# Substitutions in a nanobody designed against MazF

The target was the bacterial mRNA interferase MazF.

Target sequence: MRRGDLVTVALPGDFGKPRPALVIQSDQFADTATVSVLLLSSTLVDAPLVRLNIEPNSINSLRKTSQVMIDKIMTVKRDKLGEPFGHLDDESMVAVNRALALFLGFA

Starting nanobody, numbered sequentially rather than by an antibody scheme: QVQLVESGGGLVQPGGSLRLSCAASGFTFSDYTMGWYRQAPGKQRELVARFFYFPPPEYADSVKGRFTISGDNAKNTVYLQMNSLKPEDTAVYYCNAMVTIDPDTLKDEQYWGQGTQVTVSS

All structures and binding effects here were computed, and experiments might show something different.

## Trial 1: D108L

D108L put leucine in place of the nanobody's Asp108, a CDR3 residue that lay against MazF Lys17 and formed a salt bridge with MazF Arg19. The variant ranked far worse than the starting design, which remained the parent, the best design so far and the basis for the next trial. The model could not place the variant reliably. A likely reason was that leucine, though similar in size, offered no charge to complement these basic side chains.

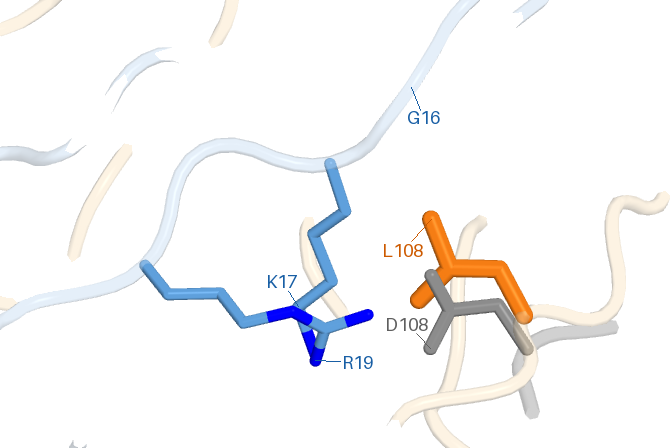
D108L overlaid on the parent's pose, with the old side chain gray, the new one orange, and MazF Gly16, Lys17 and Arg19 blue. In every panel, a dashed line is a polar contact in that particular model; the description keeps to bonds found in a majority of the models.

## Trial 2: S30G, F51L, Y53H, P55K

S30G changed a CDR1 residue whose backbone hydrogen-bonded to MazF Lys64, while F51L, Y53H and P55K changed CDR2. There, Phe51 touched MazF Arg63, and Pro55 touched MazF Ser61 and Phe85. Tyr53 sat among the target's Pro20, Ser42 and Lys64, hydrogen-bonding to the backbones of Ser42 and Arg63.

The combination scored far below the parent and gave no dependable complex. Smaller side chains at 51 and 53, or a lysine near MazF Arg63, could each have contributed.

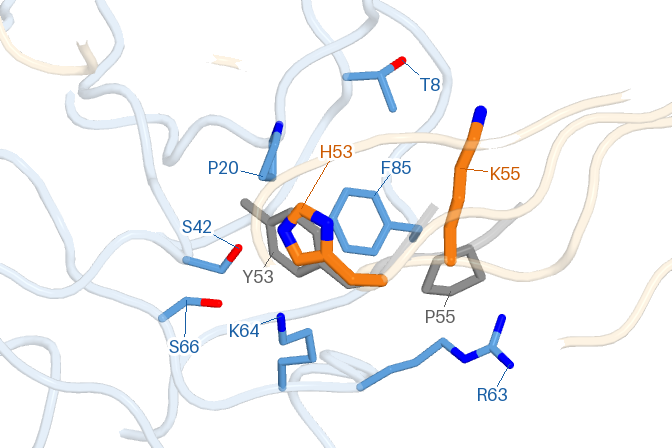
Y53H and P55K with MazF Pro20, Ser42, Arg63, Lys64 and Phe85.

## Trial 3: Y53V, F54N, D104G, D108E

Y53V and F54N removed neighboring CDR2 rings, of which Phe54 had rested against MazF Thr8, Pro18, Arg19, Pro20 and Phe85. In CDR3, D104G removed the acid paired with MazF Arg51, and D108E lengthened the one paired with MazF Arg19.

These substitutions were predicted to impair binding severely. With no trustworthy pose to inspect, lost aromatic packing could not be separated from disturbed charge pairing.

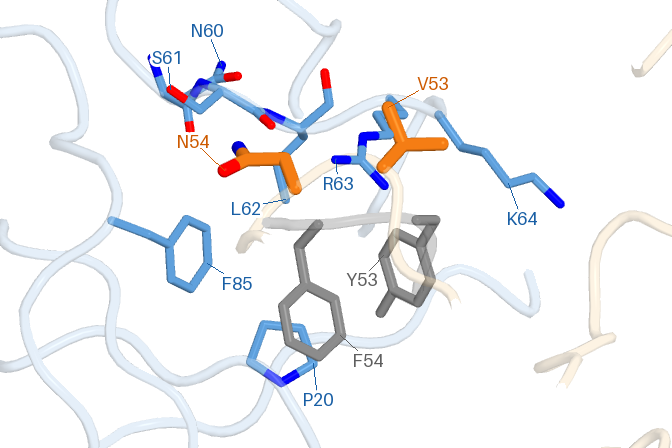
F54N and Y53V overlaid on the parent's pose, near MazF Pro20, Arg63, Lys64 and Phe85.

## Trial 4: D102E

D102E added a methylene group to the nanobody's Asp102, a CDR3 residue with no persistent target contact. The variant ranked better and became the new parent. Glu102 had no lasting contact with MazF either, so the contacts did not explain the gain.

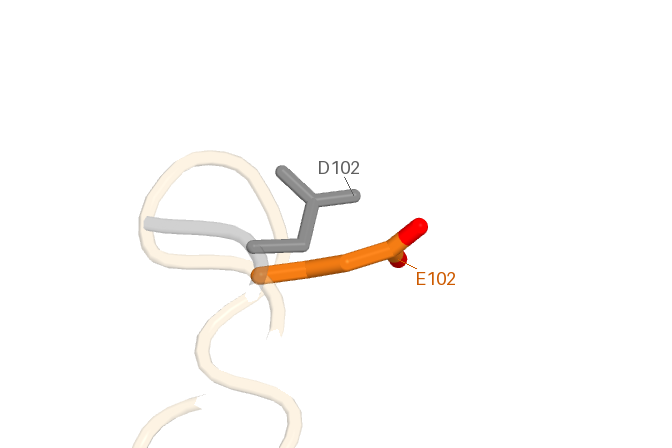
D102E, with no MazF residue close enough to be drawn.

## Trial 5: D31L, Y53D, P55G, D104N

In the new parent, CDR1 Asp31 formed a salt bridge with MazF Lys17 and hydrogen bonds to the target's Ser41 and the backbone of Ser42. D31L replaced it, Y53D and P55G removed CDR2 packing residues, and D104N neutralized the partner of MazF Arg51.

The result scored far below the parent. Leu31 made no stable contact, and its neighbor Ser30 lost its hydrogen bonds to the target. Asp53 still bonded to MazF Ser42 but no longer reached Pro20, while Gly55 traded packing for backbone hydrogen bonds. Asn104 kept a backbone hydrogen bond to MazF Lys72 but lost the salt bridge. These losses probably outweighed some new packing by the nanobody's Pro103 and Leu106.

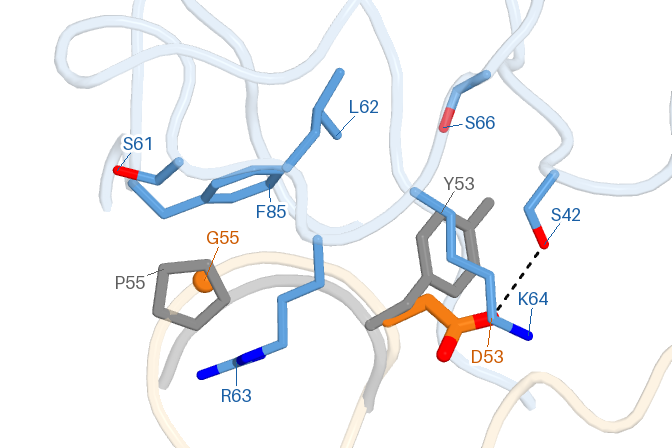
Y53D and P55G beside MazF Ser42, Ser61, Arg63, Lys64 and Phe85.

## Trial 6: Y53K, P103T, L106T, D108V

Y53K replaced the ring beside MazF Lys64 and came with P103T, L106T and D108V in CDR3. Pro103 had touched MazF Thr43, Leu106 had lain against MazF Arg19 and Leu39, and Asp108 had paired with that same arginine.

This variant ranked far worse, and its position on the target was uncertain. Adding a positive charge while removing a negative one probably suited this basic surface poorly, though no substitution was tested separately.

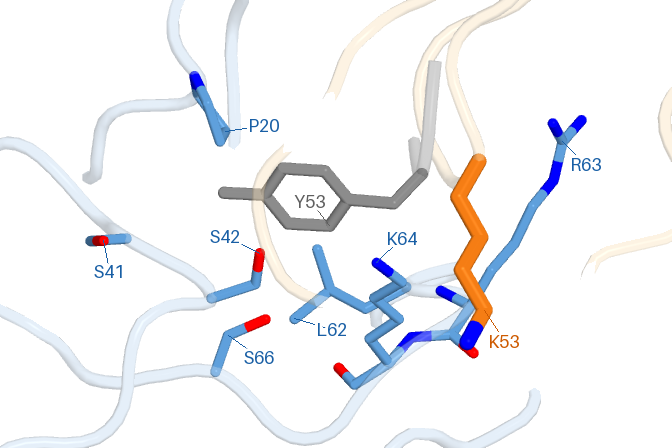
Y53K overlaid on the parent's pose, among MazF Pro20, Ser42, Arg63 and Lys64.

## Trial 7: Y53M

Y53M changed only the CDR2 tyrosine that fitted among MazF Pro20, Ser42 and Lys64. It was predicted to impair binding greatly. Met53 kept the main-chain hydrogen bond with MazF Arg63 and the contact with Lys64, but lost the packing against Pro20 and Ser42 and the bond to the Ser42 backbone. A flexible hydrophobic chain apparently could not replace a flat ring tipped with a hydroxyl.

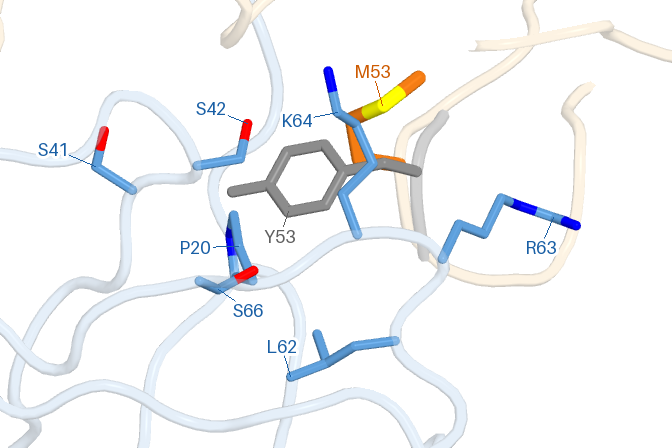
Y53M with MazF Pro20, Ser42, Arg63 and Lys64.

## Trial 8: D31P, Y53E, T100Y, D108H

D31P and D108H removed the acids paired with MazF Lys17 and Arg19, respectively. T100Y enlarged a CDR3 threonine that hydrogen-bonded to both of those residues, and Y53E replaced the ring beside MazF Pro20.

The design scored far below the parent, with no reliable binding pose. Disruption of the polar network around the target's Lys17 and Arg19 was a plausible cause, although losing Tyr53 might have been enough.

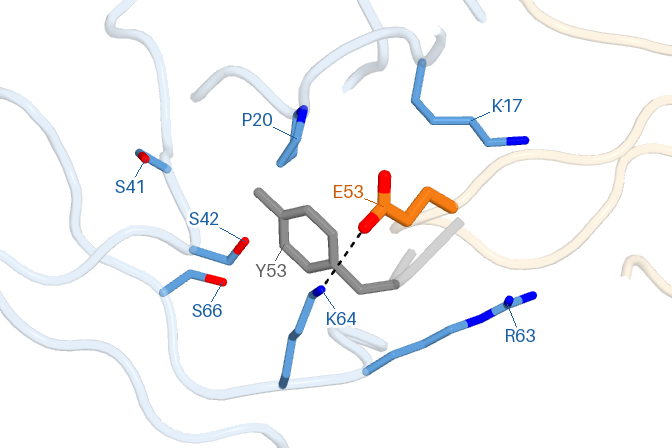
Y53E near MazF Lys17, Pro20, Ser42 and Lys64.

## Trial 9: F51M, F52W, Y53F, F54V

F51M, F52W, Y53F and F54V rewrote the aromatic stretch of CDR2, which covered the target around Pro20 and Arg63. Within it, Phe52 lay against MazF Pro18 and made a backbone hydrogen bond to MazF Arg63.

Together they ranked far worse than the parent, and the model settled on no convincing complex. The stretch remained hydrophobic, which suggested that side-chain shape, and perhaps the Tyr53 hydroxyl, also mattered.

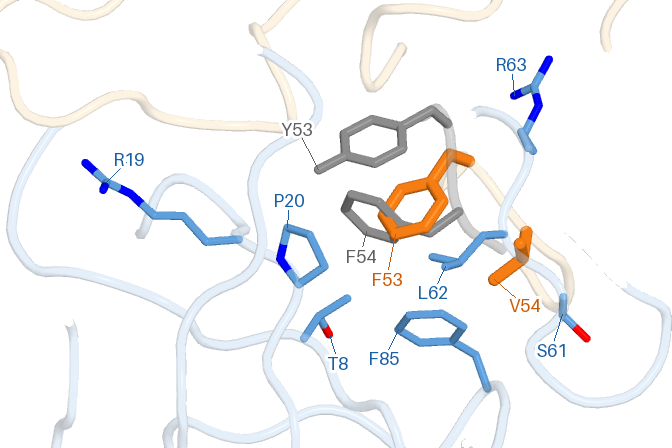
Y53F and F54V with MazF Thr8, Arg19, Pro20, Arg63 and Phe85.

## Trial 10: F51G, Y53L, F54Y, L106R

F51G removed the side chain resting on MazF Arg63, and Y53L and F54Y altered the rings around MazF Pro20. L106R replaced the CDR3 leucine next to MazF Arg19 and Leu39.

The set was predicted to impair binding sharply. Its contacts could not be assigned with confidence, but reduced CDR2 packing and an arginine facing another arginine were both possible causes.

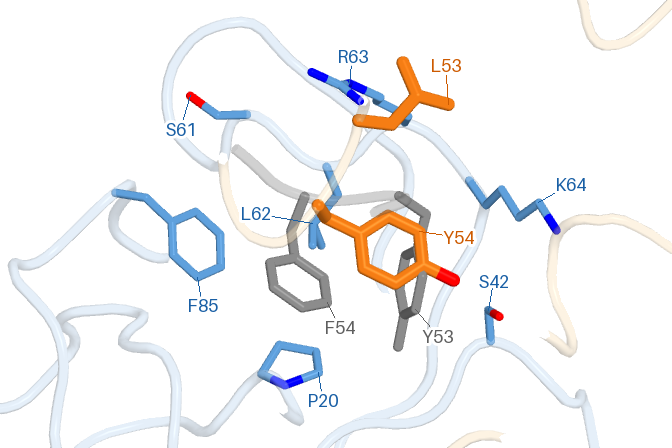
F54Y and Y53L overlaid on the parent's pose, beside MazF Pro20, Ser42, Lys64 and Phe85.

## Trial 11: F54Y

F54Y alone added a hydroxyl to the CDR2 ring that touched MazF Thr8, Pro18, Arg19, Pro20 and Phe85. It ranked worse than the parent. Tyr54 retained the target's Thr8, Pro20 and Phe85 and hydrogen-bonded to the Pro18 backbone, but no longer packed against Pro18 or Arg19. The nanobody's Ser30 also lost its bond to the MazF Ser42 backbone. Accommodating the hydroxyl seemed to cost more than its hydrogen bond returned.

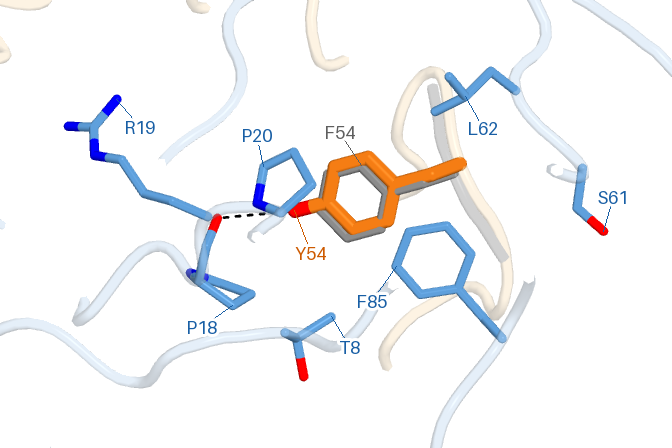
F54Y among MazF Thr8, Pro18, Arg19, Pro20 and Phe85.

## Trial 12: S30W, D31H, T33E, Q110V

S30W and D31H replaced polar CDR1 residues: Ser30 bonded to MazF Ser42 and Lys64, and Asp31 to MazF Lys17, Ser41 and Ser42. T33E in CDR1 and Q110V in CDR3 changed residues that only grazed the target's Lys17 and Phe15, respectively.

The variant scored about level with the parent and was not carried forward. His31 had no lasting contact, but Glu33 took up a salt bridge with MazF Lys17. Trp30 leaned on MazF Lys64, and Val110 on MazF Phe15. These gains may have offset the loss of Asp31.

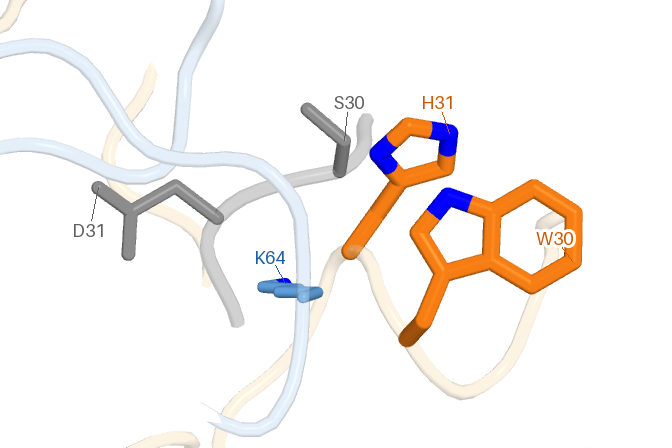
S30W and D31H near MazF Lys64, with the parent overlaid on the variant's pose.

## Trial 13: D31H

D31H was next made alone, removing the carboxylate that engaged MazF Lys17, Ser41 and Ser42. It ranked far worse than the parent and could not be placed reliably on the target. The contrast with trial 12 suggested that the accompanying substitutions there had compensated. Glu33, as a replacement partner for MazF Lys17, was a reasonable candidate but was not isolated.

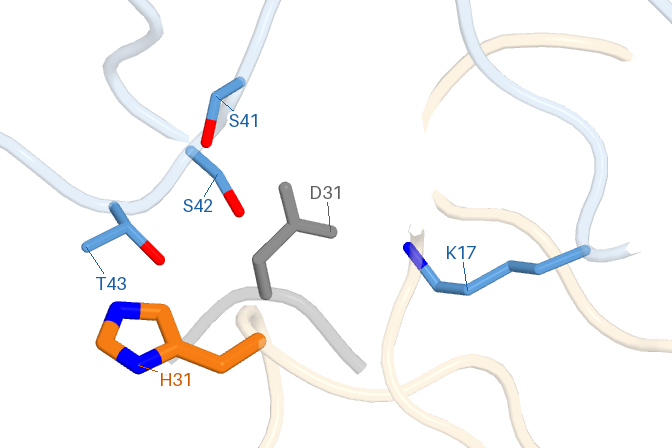
D31H overlaid on the parent's pose, with MazF Lys17, Ser41, Ser42 and Thr43.

## Trial 14: Y53R

Y53R exchanged the tyrosine among MazF Pro20, Ser42 and Lys64 for arginine. The variant scored far below the parent, and its binding geometry was unresolved. Repulsion from the target's Arg63 and Lys64 may have contributed, but neutral methionine had also fared badly, making loss of the tyrosine's fit the simpler explanation.

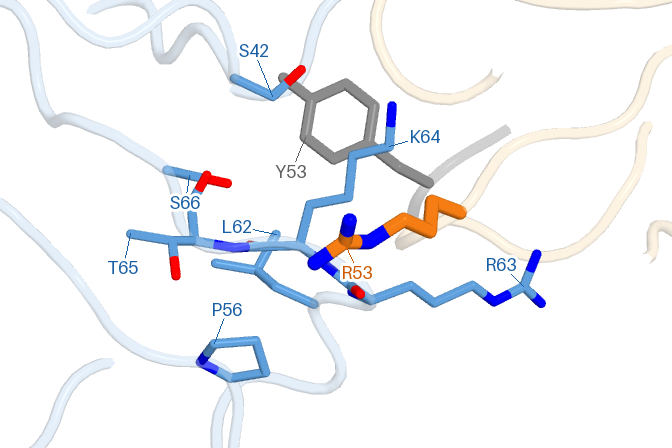
Y53R overlaid on the parent's pose, near MazF Ser42, Leu62, Arg63 and Lys64.

## Trial 15: P55M, E58L, T100I, D108N

In CDR2, P55M replaced the proline against MazF Ser61 and Phe85, and E58L replaced an acid that brushed MazF Pro18. In CDR3, T100I and D108N took away the hydroxyl and the charge facing MazF Lys17 and Arg19.

This combination was predicted to impair binding heavily, leaving no credible pose. Since the CDR2 aromatics were all retained, they appeared insufficient without support from the surrounding residues.

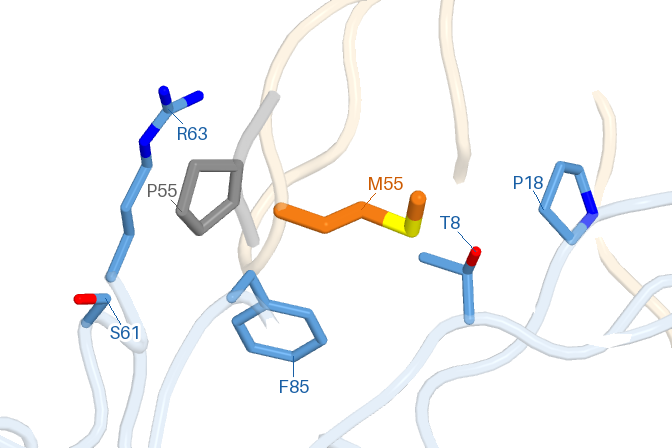
P55M overlaid on the parent's pose, beside MazF Ser61, Arg63 and Phe85.

## Trial 16: S30G, F52Y, M98L, L106G

S30G removed the serine bonded to MazF Ser42 and Lys64, and F52Y added a hydroxyl to the ring on MazF Pro18. In CDR3, M98L changed a residue touching MazF Phe15 and Lys17, and L106G removed the side chain against MazF Arg19 and Leu39.

The design scored above the parent and replaced it, carrying all four substitutions forward alongside D102E. Tyr52 kept the old contacts and also reached MazF Lys17, Leu98 stayed against MazF Phe15, and both glycines made only glancing contact. The nanobody's Asp31 shifted from the target's Lys17 and Ser41 toward Ser42 and Thr43. Broader packing at 52 or a better-seated CDR1 might have helped, but no substitution could be credited alone.

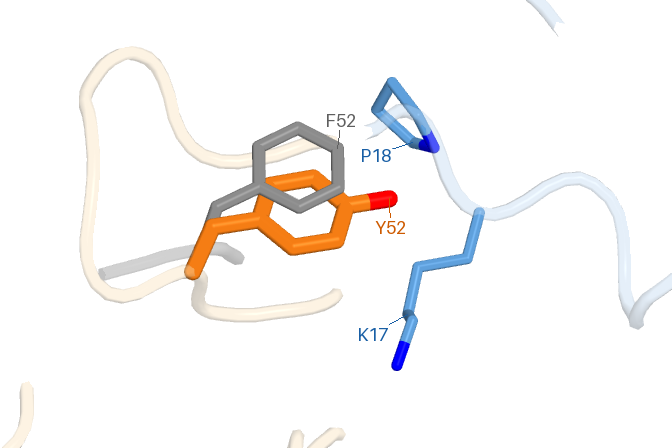
F52Y with MazF Lys17 and Pro18.

## Trial 17: F29L, G30S, L98M, K107E

G30S and L98M restored starting residues where Gly30 had skimmed MazF Thr43 and Leu98 had rested on MazF Phe15. F29L in CDR1 and K107E in CDR3 changed residues without persistent target contacts.

Against the new parent, the variant ranked far worse. Met98 lost the packing against MazF Phe15, Ser30 only brushed MazF Lys64, and Asp31 lost its newly gained contacts with MazF Ser42 and Thr43. Leu29 and Glu107 did not engage the target. Because earlier parents had tolerated Ser30 and Met98, an indirect effect of F29L or K107E on loop shape was also possible.

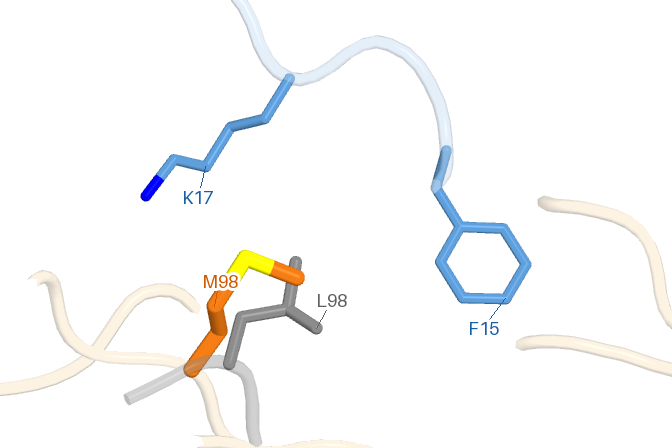
L98M beside MazF Phe15 and Lys17.

## Trial 18: D104G

D104G removed the CDR3 side chain that formed a salt bridge with MazF Arg51 and lay against MazF Lys72. It was predicted to impair binding strongly, and the parent was kept. Gly104 merely grazed MazF Leu39, while Pro103 moved from the target's Thr43 to Met69 and Tyr52 lost its contact with MazF Lys17. Asp108 regained a salt bridge with MazF Arg19, which did not compensate. Asp104 therefore seemed to anchor the loop through its charge, although glycine's flexibility may have added to the loss.

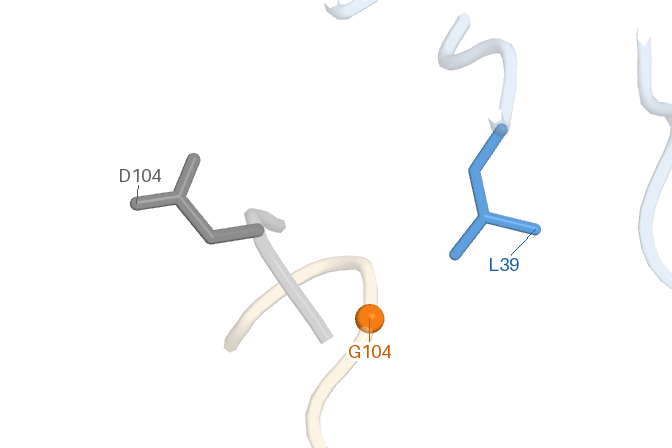
D104G near MazF Leu39, with the parent overlaid on the variant's pose.

## The final design and what the predictions favored

The best design came from trial 16 and carried S30G, F52Y, M98L, D102E and L106G. It ranked far better than the starting nanobody, with a confidently predicted interface.

Final sequence: QVQLVESGGGLVQPGGSLRLSCAASGFTFGDYTMGWYRQAPGKQRELVARFYYFPPPEYADSVKGRFTISGDNAKNTVYLQMNSLKPEDTAVYYCNALVTIEPDTGKDEQYWGQGTQVTVSS

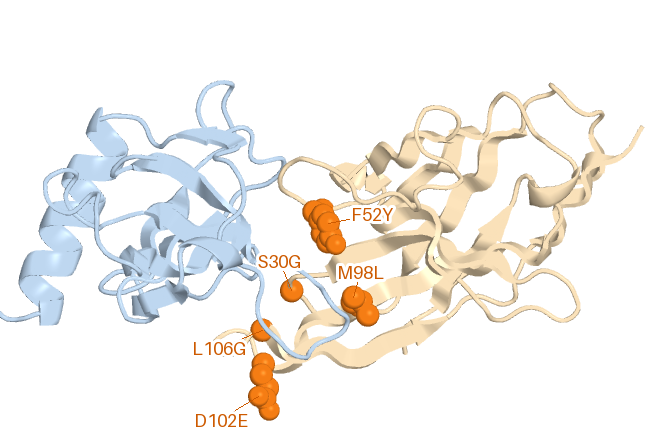
The whole final complex, with MazF pale blue, the nanobody pale orange, and side chains that differ from the start as orange spheres.

The predictions favored an aromatic CDR2 spread over the target's Pro18, Pro20, Phe85 and the loop from Ser61 to Lys64. Tyrosine suited nanobody position 53, where it combined ring packing with a hydrogen bond to the MazF Ser42 backbone, and phenylalanine did better than tyrosine at 54. Phe51, Tyr52 and Pro55 completed that surface, while Leu98 covered MazF Phe15, though these positions were only changed in combinations.

Around this core, the predictions favored acids facing the target's basic residues: Asp104 for MazF Arg51, and Asp108 for MazF Lys17 or Arg19. Aspartate was also preferred at nanobody position 31, hydrogen-bonding around MazF Ser42, and its loss was tolerated only alongside other substitutions. Positions 30 and 106 needed no side chain in the final design.

The changes to avoid, on these predictions, were replacing the nanobody's Tyr53, adding a hydroxyl to Phe54, and removing the acids at 31, 104 or 108 without supplying other contacts.